A leucine on one of the target's helices lies where both helices of the starting binder meet it, with acidic side chains nearby. The target is a HicB-like antitoxin domain protein from Bacillota, and the binder is a 66-residue minibinder.

Target: MKIGYYAIFDYNEYDEKEEAYGISISFPDIPECISCARSEEEGLLMAQEALKLNTLTMQVYELPKMTPLKDINLKDNEKAFFISYNTEDIDLSEFTFYDDEGNVIFLQRK

Starting binder: SEEEIELLESFYESLEKRLDEHVEILLKNARSKKFKKKIYEFADKTMDRIFKFYIEELEEILEKEE

The two are predicted to dock like this:
Amino acid sequence: MKIGYYAIFDYNEYDEKEEAYGISISFPDIPECISCARSEEEGLLMAQEALKLNTLTMQVYELPKMTPLKDINLKDNEKAFFISYNTEDIDLSEFTFYDDEGNVIFLQRK
Amino acid sequence: SEEEIELLESFYESLEKRLDEHVEILLKNARSKKFKKKIYEFADKTMDRIFKFYIEELEEILEKEE
């Protein structure tokens, strides 16, 4: 299953000359899910890790609806990136989960 | 079974470790008290969700083995 949400990269405190975490990262659909980075490239990796950590153990019914890019209001020093991962890239256990339609979903472990 | 429990514990420990490592990076590099508060909220809520998952899965395994 693919899990994906837009992340907002805020460059307001970003300075390329400093090796500091000046890019702030947040997810409009998951307010508690945040990160930060020293560069845009690092930020894509940090955002994905934060998303995985926050959402991997969610049931399907707990996953918020994705806000489409057109409905996201970006400020002058902000960019939006679509951050995603596949649950199939993570070892799922034999645990049984149900989707909104009542179909069985397995969470496999290594 | 005991194998299922061991796998579940391994998965839980892996997630806890990855969360701790991520949060440590964030805390070392946070520039403001306001952002540090957000980091603690992220860590607390994420860890609570991971723990709830662990407990719920463990209970299901134990119930099947009774």
């Amino acid at each position: 299953m693919k899990i994906g949400y837009y992340a907002i990269f805020d460059y307001n405190e970003y300075d390329e000359k400093e090796e500091a975490y000046g890019i702030s990262i947040s997810f409009p659909d998951i307010p508690e899910c945040i990160s930060c980075a020293r560069s845009e490239e690092e930020g894509l990796l940090m955002a994905q890790e934060a998303l995985k950590l926050n959402t991997l153990t969610m049931q399907v019914y707990e996953l918020p609806k994705m806000t489409p890019l057109k409905d996201i209001n970006l400020k002058d020093n902000e960019k939006a990136f679509f951050i995603s991962y596949n649950t199939e890239d993570i070892d799922l256990s034999e645990f049984t989960f149900y989707d909104d339609e009542g179909n069985v979903i397995f969470l496999q472990r290594k | 079974s005991e194998e299922e429990i061991e796998l579940l514990e391994s998965f839980y420990e892996s997630l806890e470790k990855r969360l701790d490592e991520h949060v440590e990076i964030l805390l070392k590099n946070a520039r403001s008290k306001k952002f540090k508060k957000k980091i603690y909220e992220f860590a607390d809520k994420t860890m609570d969700r991971i723990f709830k998952f662990y407990i719920e899965e463990l209970e299901e395994i134990l119930e099947k083995e009774e």

However plausible they seem, all structures and binding effects here are computed, not measured. Mutations always belong to the binder, and each design is built on and compared with the incumbent, the best so far.

## Design 1: S14N, R49Q

Incorporating S14N and R49Q is predicted to boost affinity. On the first helix, N14 grazes target E94 and F95, where serine had no steady partner. On the second, Q49 gives up arginine's salt bridges to target E32 and E62 and moves its backbone hydrogen bond from target N54 to T57. Either mutation could be responsible, and both enter the incumbent.

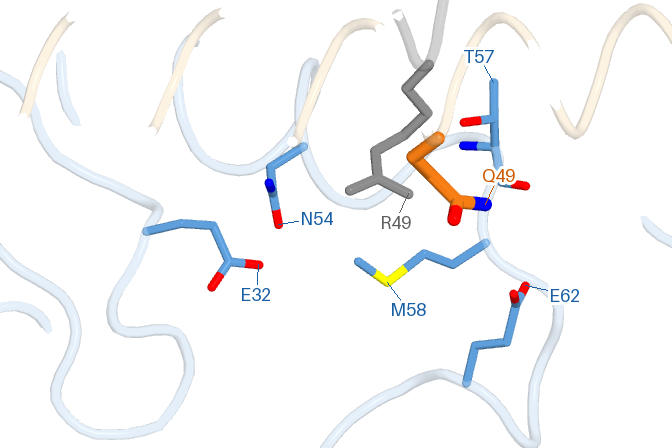
R49Q beside target E32, N54, T57 and E62, with the old side chain gray, the new one orange and target residues blue. Dashes in these pictures mark polar contacts in a single prediction; the discussion ignores those that don't recur across predictions.

## Design 2: L26Y, I50N, F53T

With L26Y, I50N and F53T, the modelled hold on the target loosens sharply. Y26 extends leucine's packing to target I34, but binder F35 loses that strand. N50 and T53 both hydrogen-bond to target T57, apparently a poor exchange for nonpolar side chains.

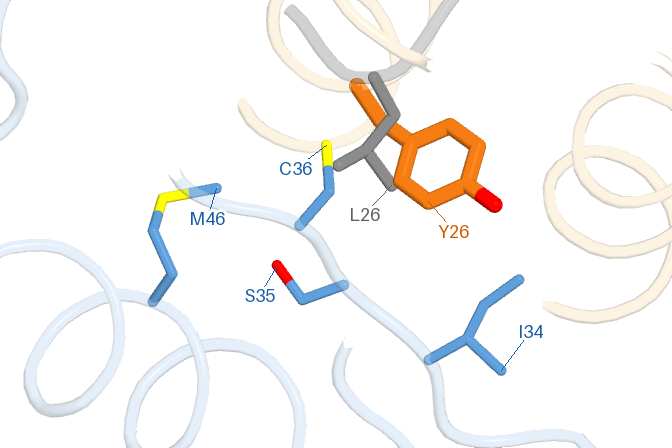
L26Y beside target I34, S35 and C36.

## Design 3: F11W, N14Y

Bottom line on F11W and N14Y: poorer predicted binding. The larger W11 trades target F97 for L92. Y14 settles on target F95 while binder R18 loses it, so the added rings may displace useful packing.

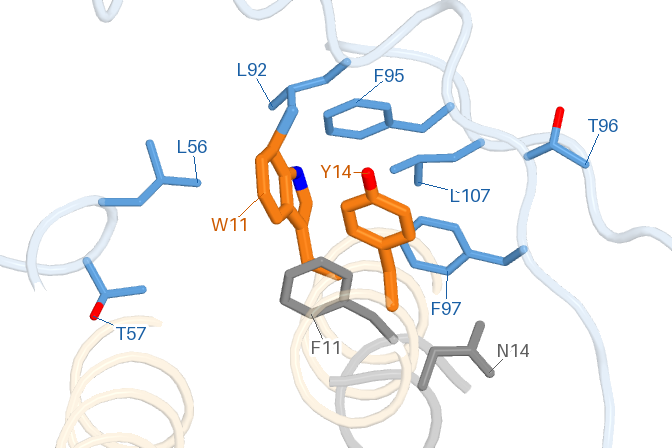
F11W and N14Y near target L92, F95 and F97.

## Design 4: R18F, T46F

With R18F and T46F, the computed association deteriorates severely. The model cannot place this binder reliably, so its contacts are unknown. The rings necessarily forfeit R18's salt bridges to target E49 and E94 and T46's hydrogen bond to target N54.

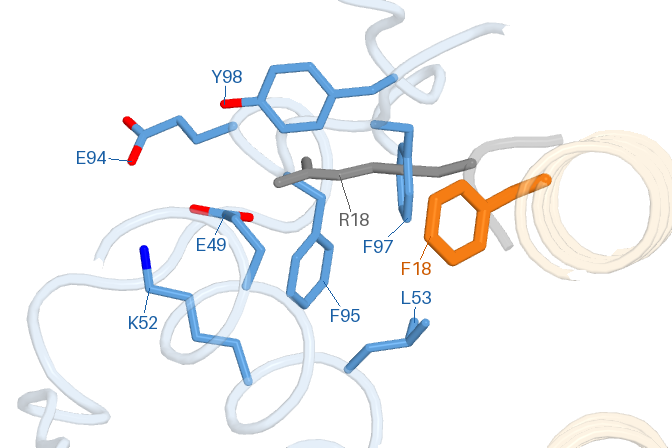
R18F with target E49, E94 and F95.

## Design 5: F11L, F42M

This design tries F11L and F42M; binding drops steeply, per the model. L11 loses target F97, and M42, on the second helix, reaches target N54 in place of A50. Both remain hydrophobic, which suggests that shape also matters at one or both sites.

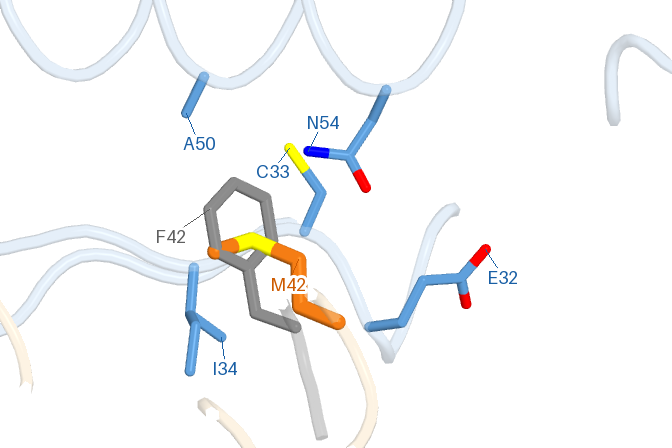
F42M among target E32, C33, I34, A50 and N54.

## Design 6: S10W, F42S

For S10W and F42S, the predicted verdict is unfavorable. W10 packs against target R109, whereas serine lay against F97. S42 hydrogen-bonds to the backbone of target E32 but abandons C33 and A50, probably leaving the ring's space underfilled.

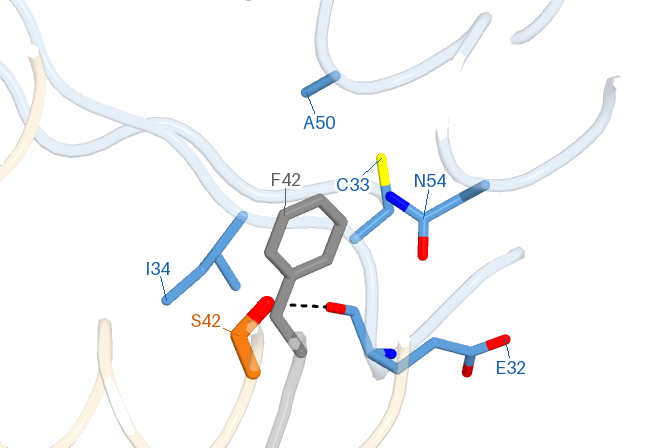
F42S near target E32, C33 and A50.

## Design 7: R18N, E57R

Incorporating R18N and E57R is expected to reduce affinity greatly. The short, neutral N18 only brushes target L53, without arginine's salt bridges. R57 exchanges a salt bridge with target K110 for a hydrogen bond to Y98, and the binder shifts. Lost charge pairing is a plausible cause.

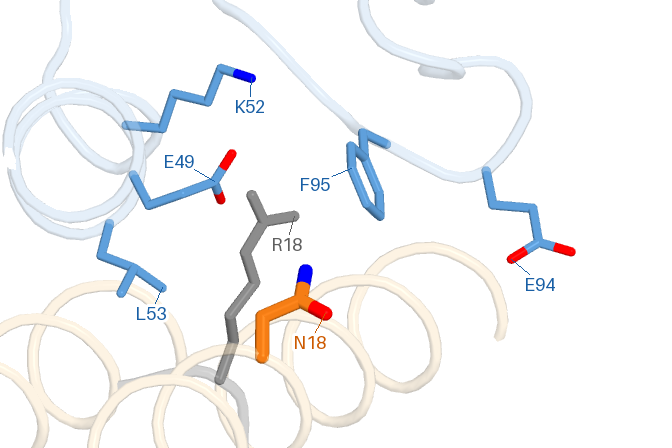
R18N with target E49, L53 and E94.

## Design 8: I39L, F53H

With I39L and F53H, the predicted hold weakens markedly. L39 packs on target I34 as isoleucine did. H53 adds hydrogen bonds to target T57 and E62, while binder T46 leaves target L53. Polar groups must shed water to pair, so new hydrogen bonds need not bring a net gain.

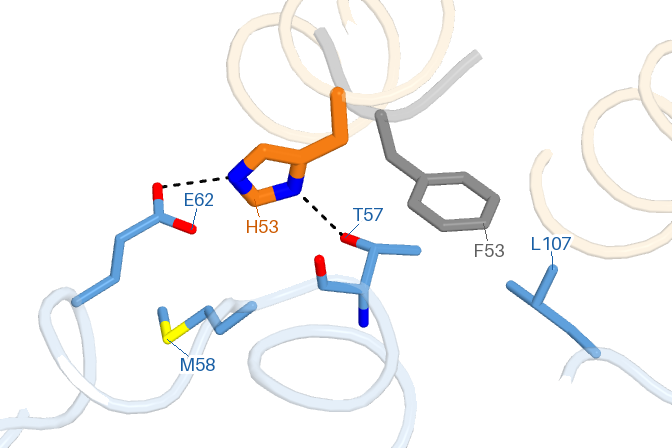
F53H beside target T57, M58 and E62.

## Design 9: F11Y, L15A, Q49E

The bottom line on F11Y, L15A and Q49E is far poorer computed binding, with no trustworthy placement. Y11 brings a hydroxyl to a hydrophobic patch, A15 shortens a side chain that rested on target F95, and E49 puts an acid near target E32 and E62. Any of these could hurt.

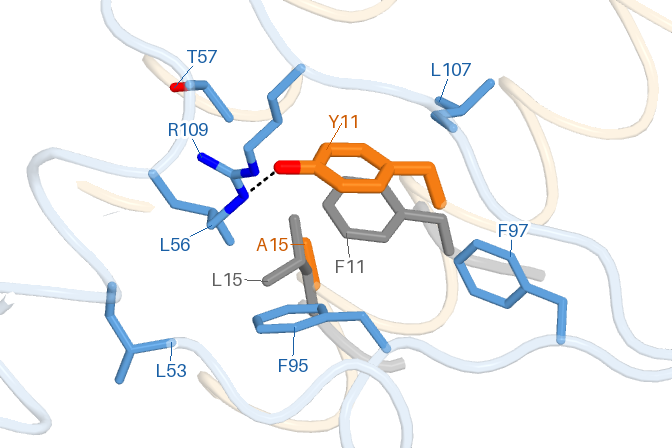
F11Y and L15A with target F95, F97 and L107.

## Design 10: E21D, K38R, I39A

With E21D, K38R and I39A, the modelled association improves. Binder position 21 has no steady partner before or after. R38 packs on target I34, which lysine only skimmed, and hydrogen-bonds to the backbone of target P31. A39 largely withdraws from I34, perhaps making room for the arginine. All three are carried forward, their separate contributions unknown.

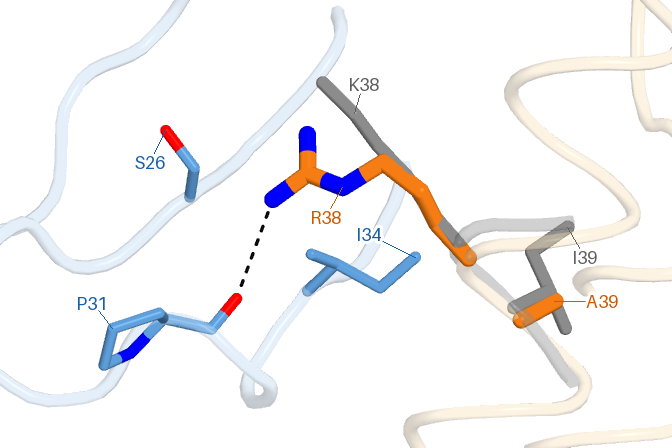
K38R and I39A beside target P31 and I34.

## Design 11: E13D, R31K, E41F

Trying E13D, R31K and E41F leaves binding about steady, per the model. Binder position 13 still makes no lasting contact. In the loop, K31 keeps packing but no salt bridge with target E13, while the formerly idle position 41 reaches target E32. Gains and losses may cancel, and the incumbent stays.

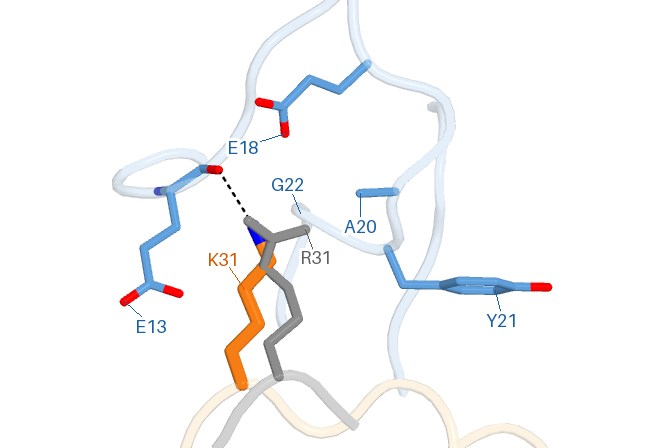
R31K near target E13 and E18.

## Design 12: L15Y, I25Y

Looking at L15Y and I25Y, the computed verdict is strongly unfavorable. Y15 keeps target F95 and reaches the helix around target L53, while Y25 leaves target Y21 for C36, M46 and E42. Binder R18 loses target E94, and Q49 loses target T57 and M58, suggesting that the extra bulk disturbs the fit.

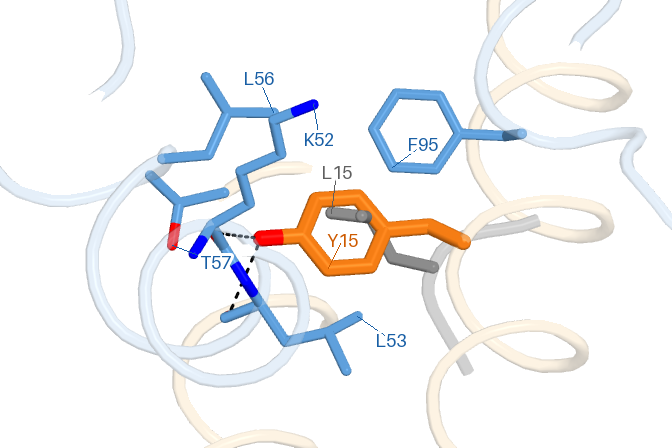
L15Y among target K52, L53, L56 and F95.

## Design 13: E57Q, E66Q

Incorporating E57Q and E66Q is not expected to alter affinity appreciably. Neither position, late in the second helix or at the chain's end, holds a steady contact as acid or amide. These charges seem dispensable here, and the incumbent remains.

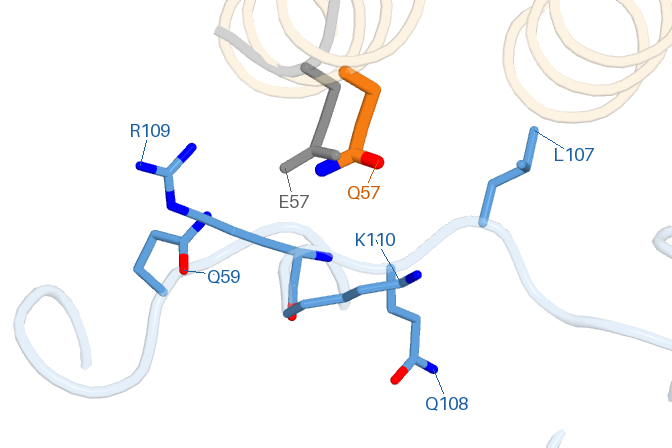
E57Q with target Q59, R109 and K110.

## Design 14: S10A, L26N, Q49K

With S10A, L26N and Q49K, the predicted hold is essentially unchanged. A10 finds target F97, and N26 adds hydrogen bonds to target S35 and C36. K49 swaps glutamine's bonds to target T57 and E62 for N54 and a salt bridge with E32, while binder I25 loses target Y21. These sites appear to accept alternative arrangements, but none is adopted.

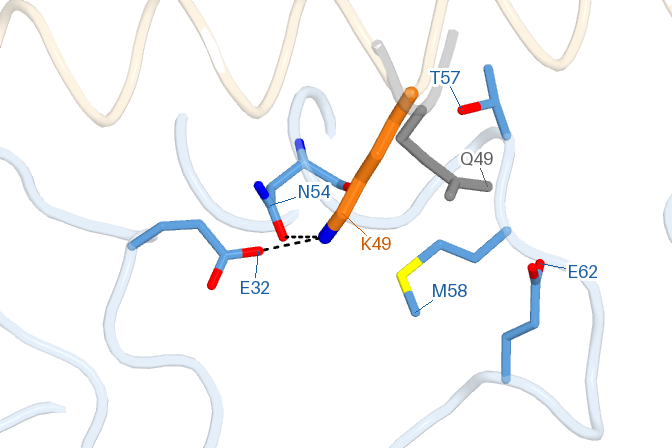
Q49K among target E32, N54, T57 and E62.

## Design 15: L7V, R18L, H22L

Bottom line on L7V, R18L and H22L: much poorer modelled binding. V7 no longer reaches target I105. L18 packs on target L53 and F95 but cannot form salt bridges, and L22 loses histidine's hydrogen bond to target S35 and its packing on M46 and E49. This stretch probably needs polar partners as well as packing.

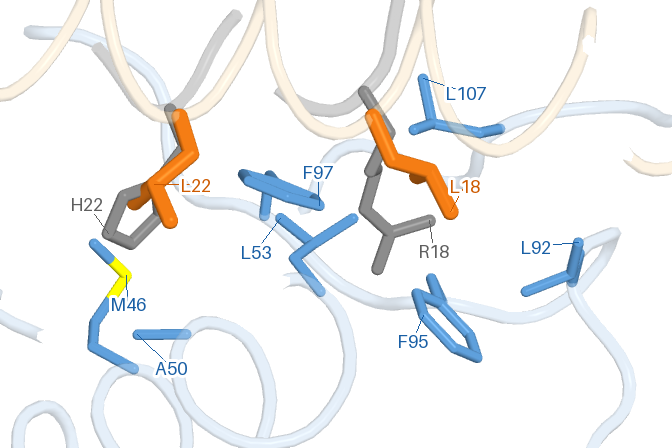
H22L and R18L near target M46, A50, L53 and F95.

## Design 16: F42Y, E57D

With F42Y and E57D, the association deteriorates greatly in the prediction. Y42 keeps phenylalanine's partners and adds target N54 and a hydrogen bond to the A50 backbone, but binder Q49 loses its bond to target T57. Position 57 remains without a steady contact, so the likelier cause is a hydroxyl forced into a snug site.

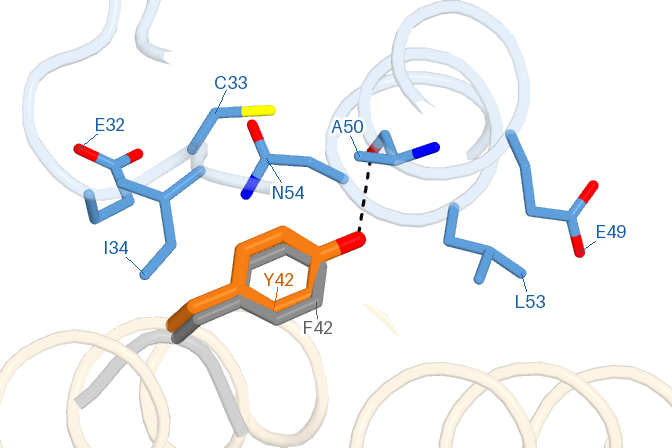
F42Y among target E32, C33, A50 and N54.

## Design 17: F42T, K52H

Trying F42T and K52H makes binding fall sharply, per the model. T42 retains only target E32, losing C33 and A50, and H52 drops lysine's salt bridge to target E62. Binder T46 also leaves target L53, so the second helix seems less well seated.

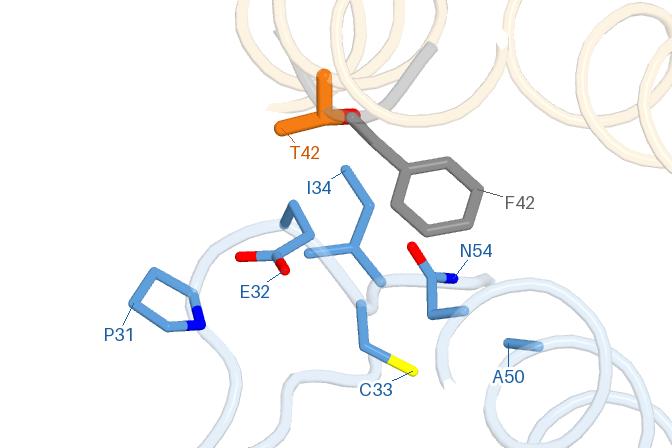
F42T near target E32, C33 and A50.

## What the predictions favor

The best overall is design 10, carrying S14N, E21D, K38R, I39A and R49Q. It is predicted to bind far better than the starting binder, with a confidently modelled interface.

Final binder: SEEEIELLESFYENLEKRLDDHVEILLKNARSKKFKKRAYEFADKTMDQIFKFYIEELEEILEKEE

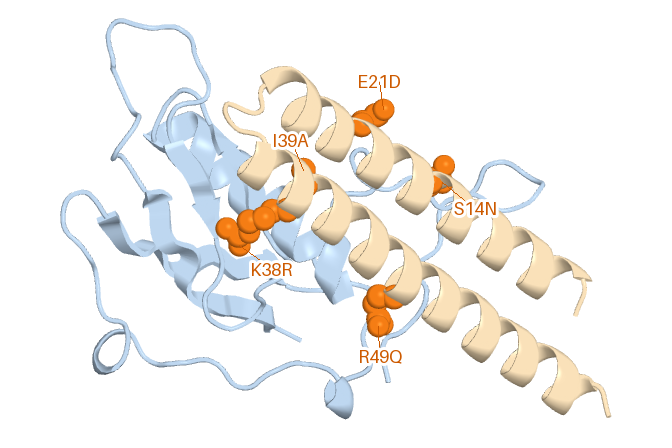
The final complex, with the target pale blue, the binder pale orange and side chains that differ from the start as orange spheres.

Because mutations came in groups, each preference is an inference. On the first helix, the predictions favor phenylalanine at 11 against target L56, F97 and L107, and leucine at 15 against target F95. They favor arginine at 18, long and charged enough to pair with target E49 and E94, and histidine at 22, which combines helix packing with a hydrogen bond to target S35.

On the second helix, they favor phenylalanine at 42 against target E32, C33 and A50; every design with a smaller, more flexible or hydroxyl-bearing replacement fares worse. Arginine at 38 with alanine at 39 suits target P31 and I34, threonine at 46 serves target L53 and N54, and phenylalanine at 53 covers target T57. Glutamine or lysine appears acceptable at 49, with lysine at 52 facing target E62.

The predictions argue against larger rings at 11 and 15, polar replacements at 53 and removal of the charge at 18. Additional contacts count for little on this target when they displace the ones already in place.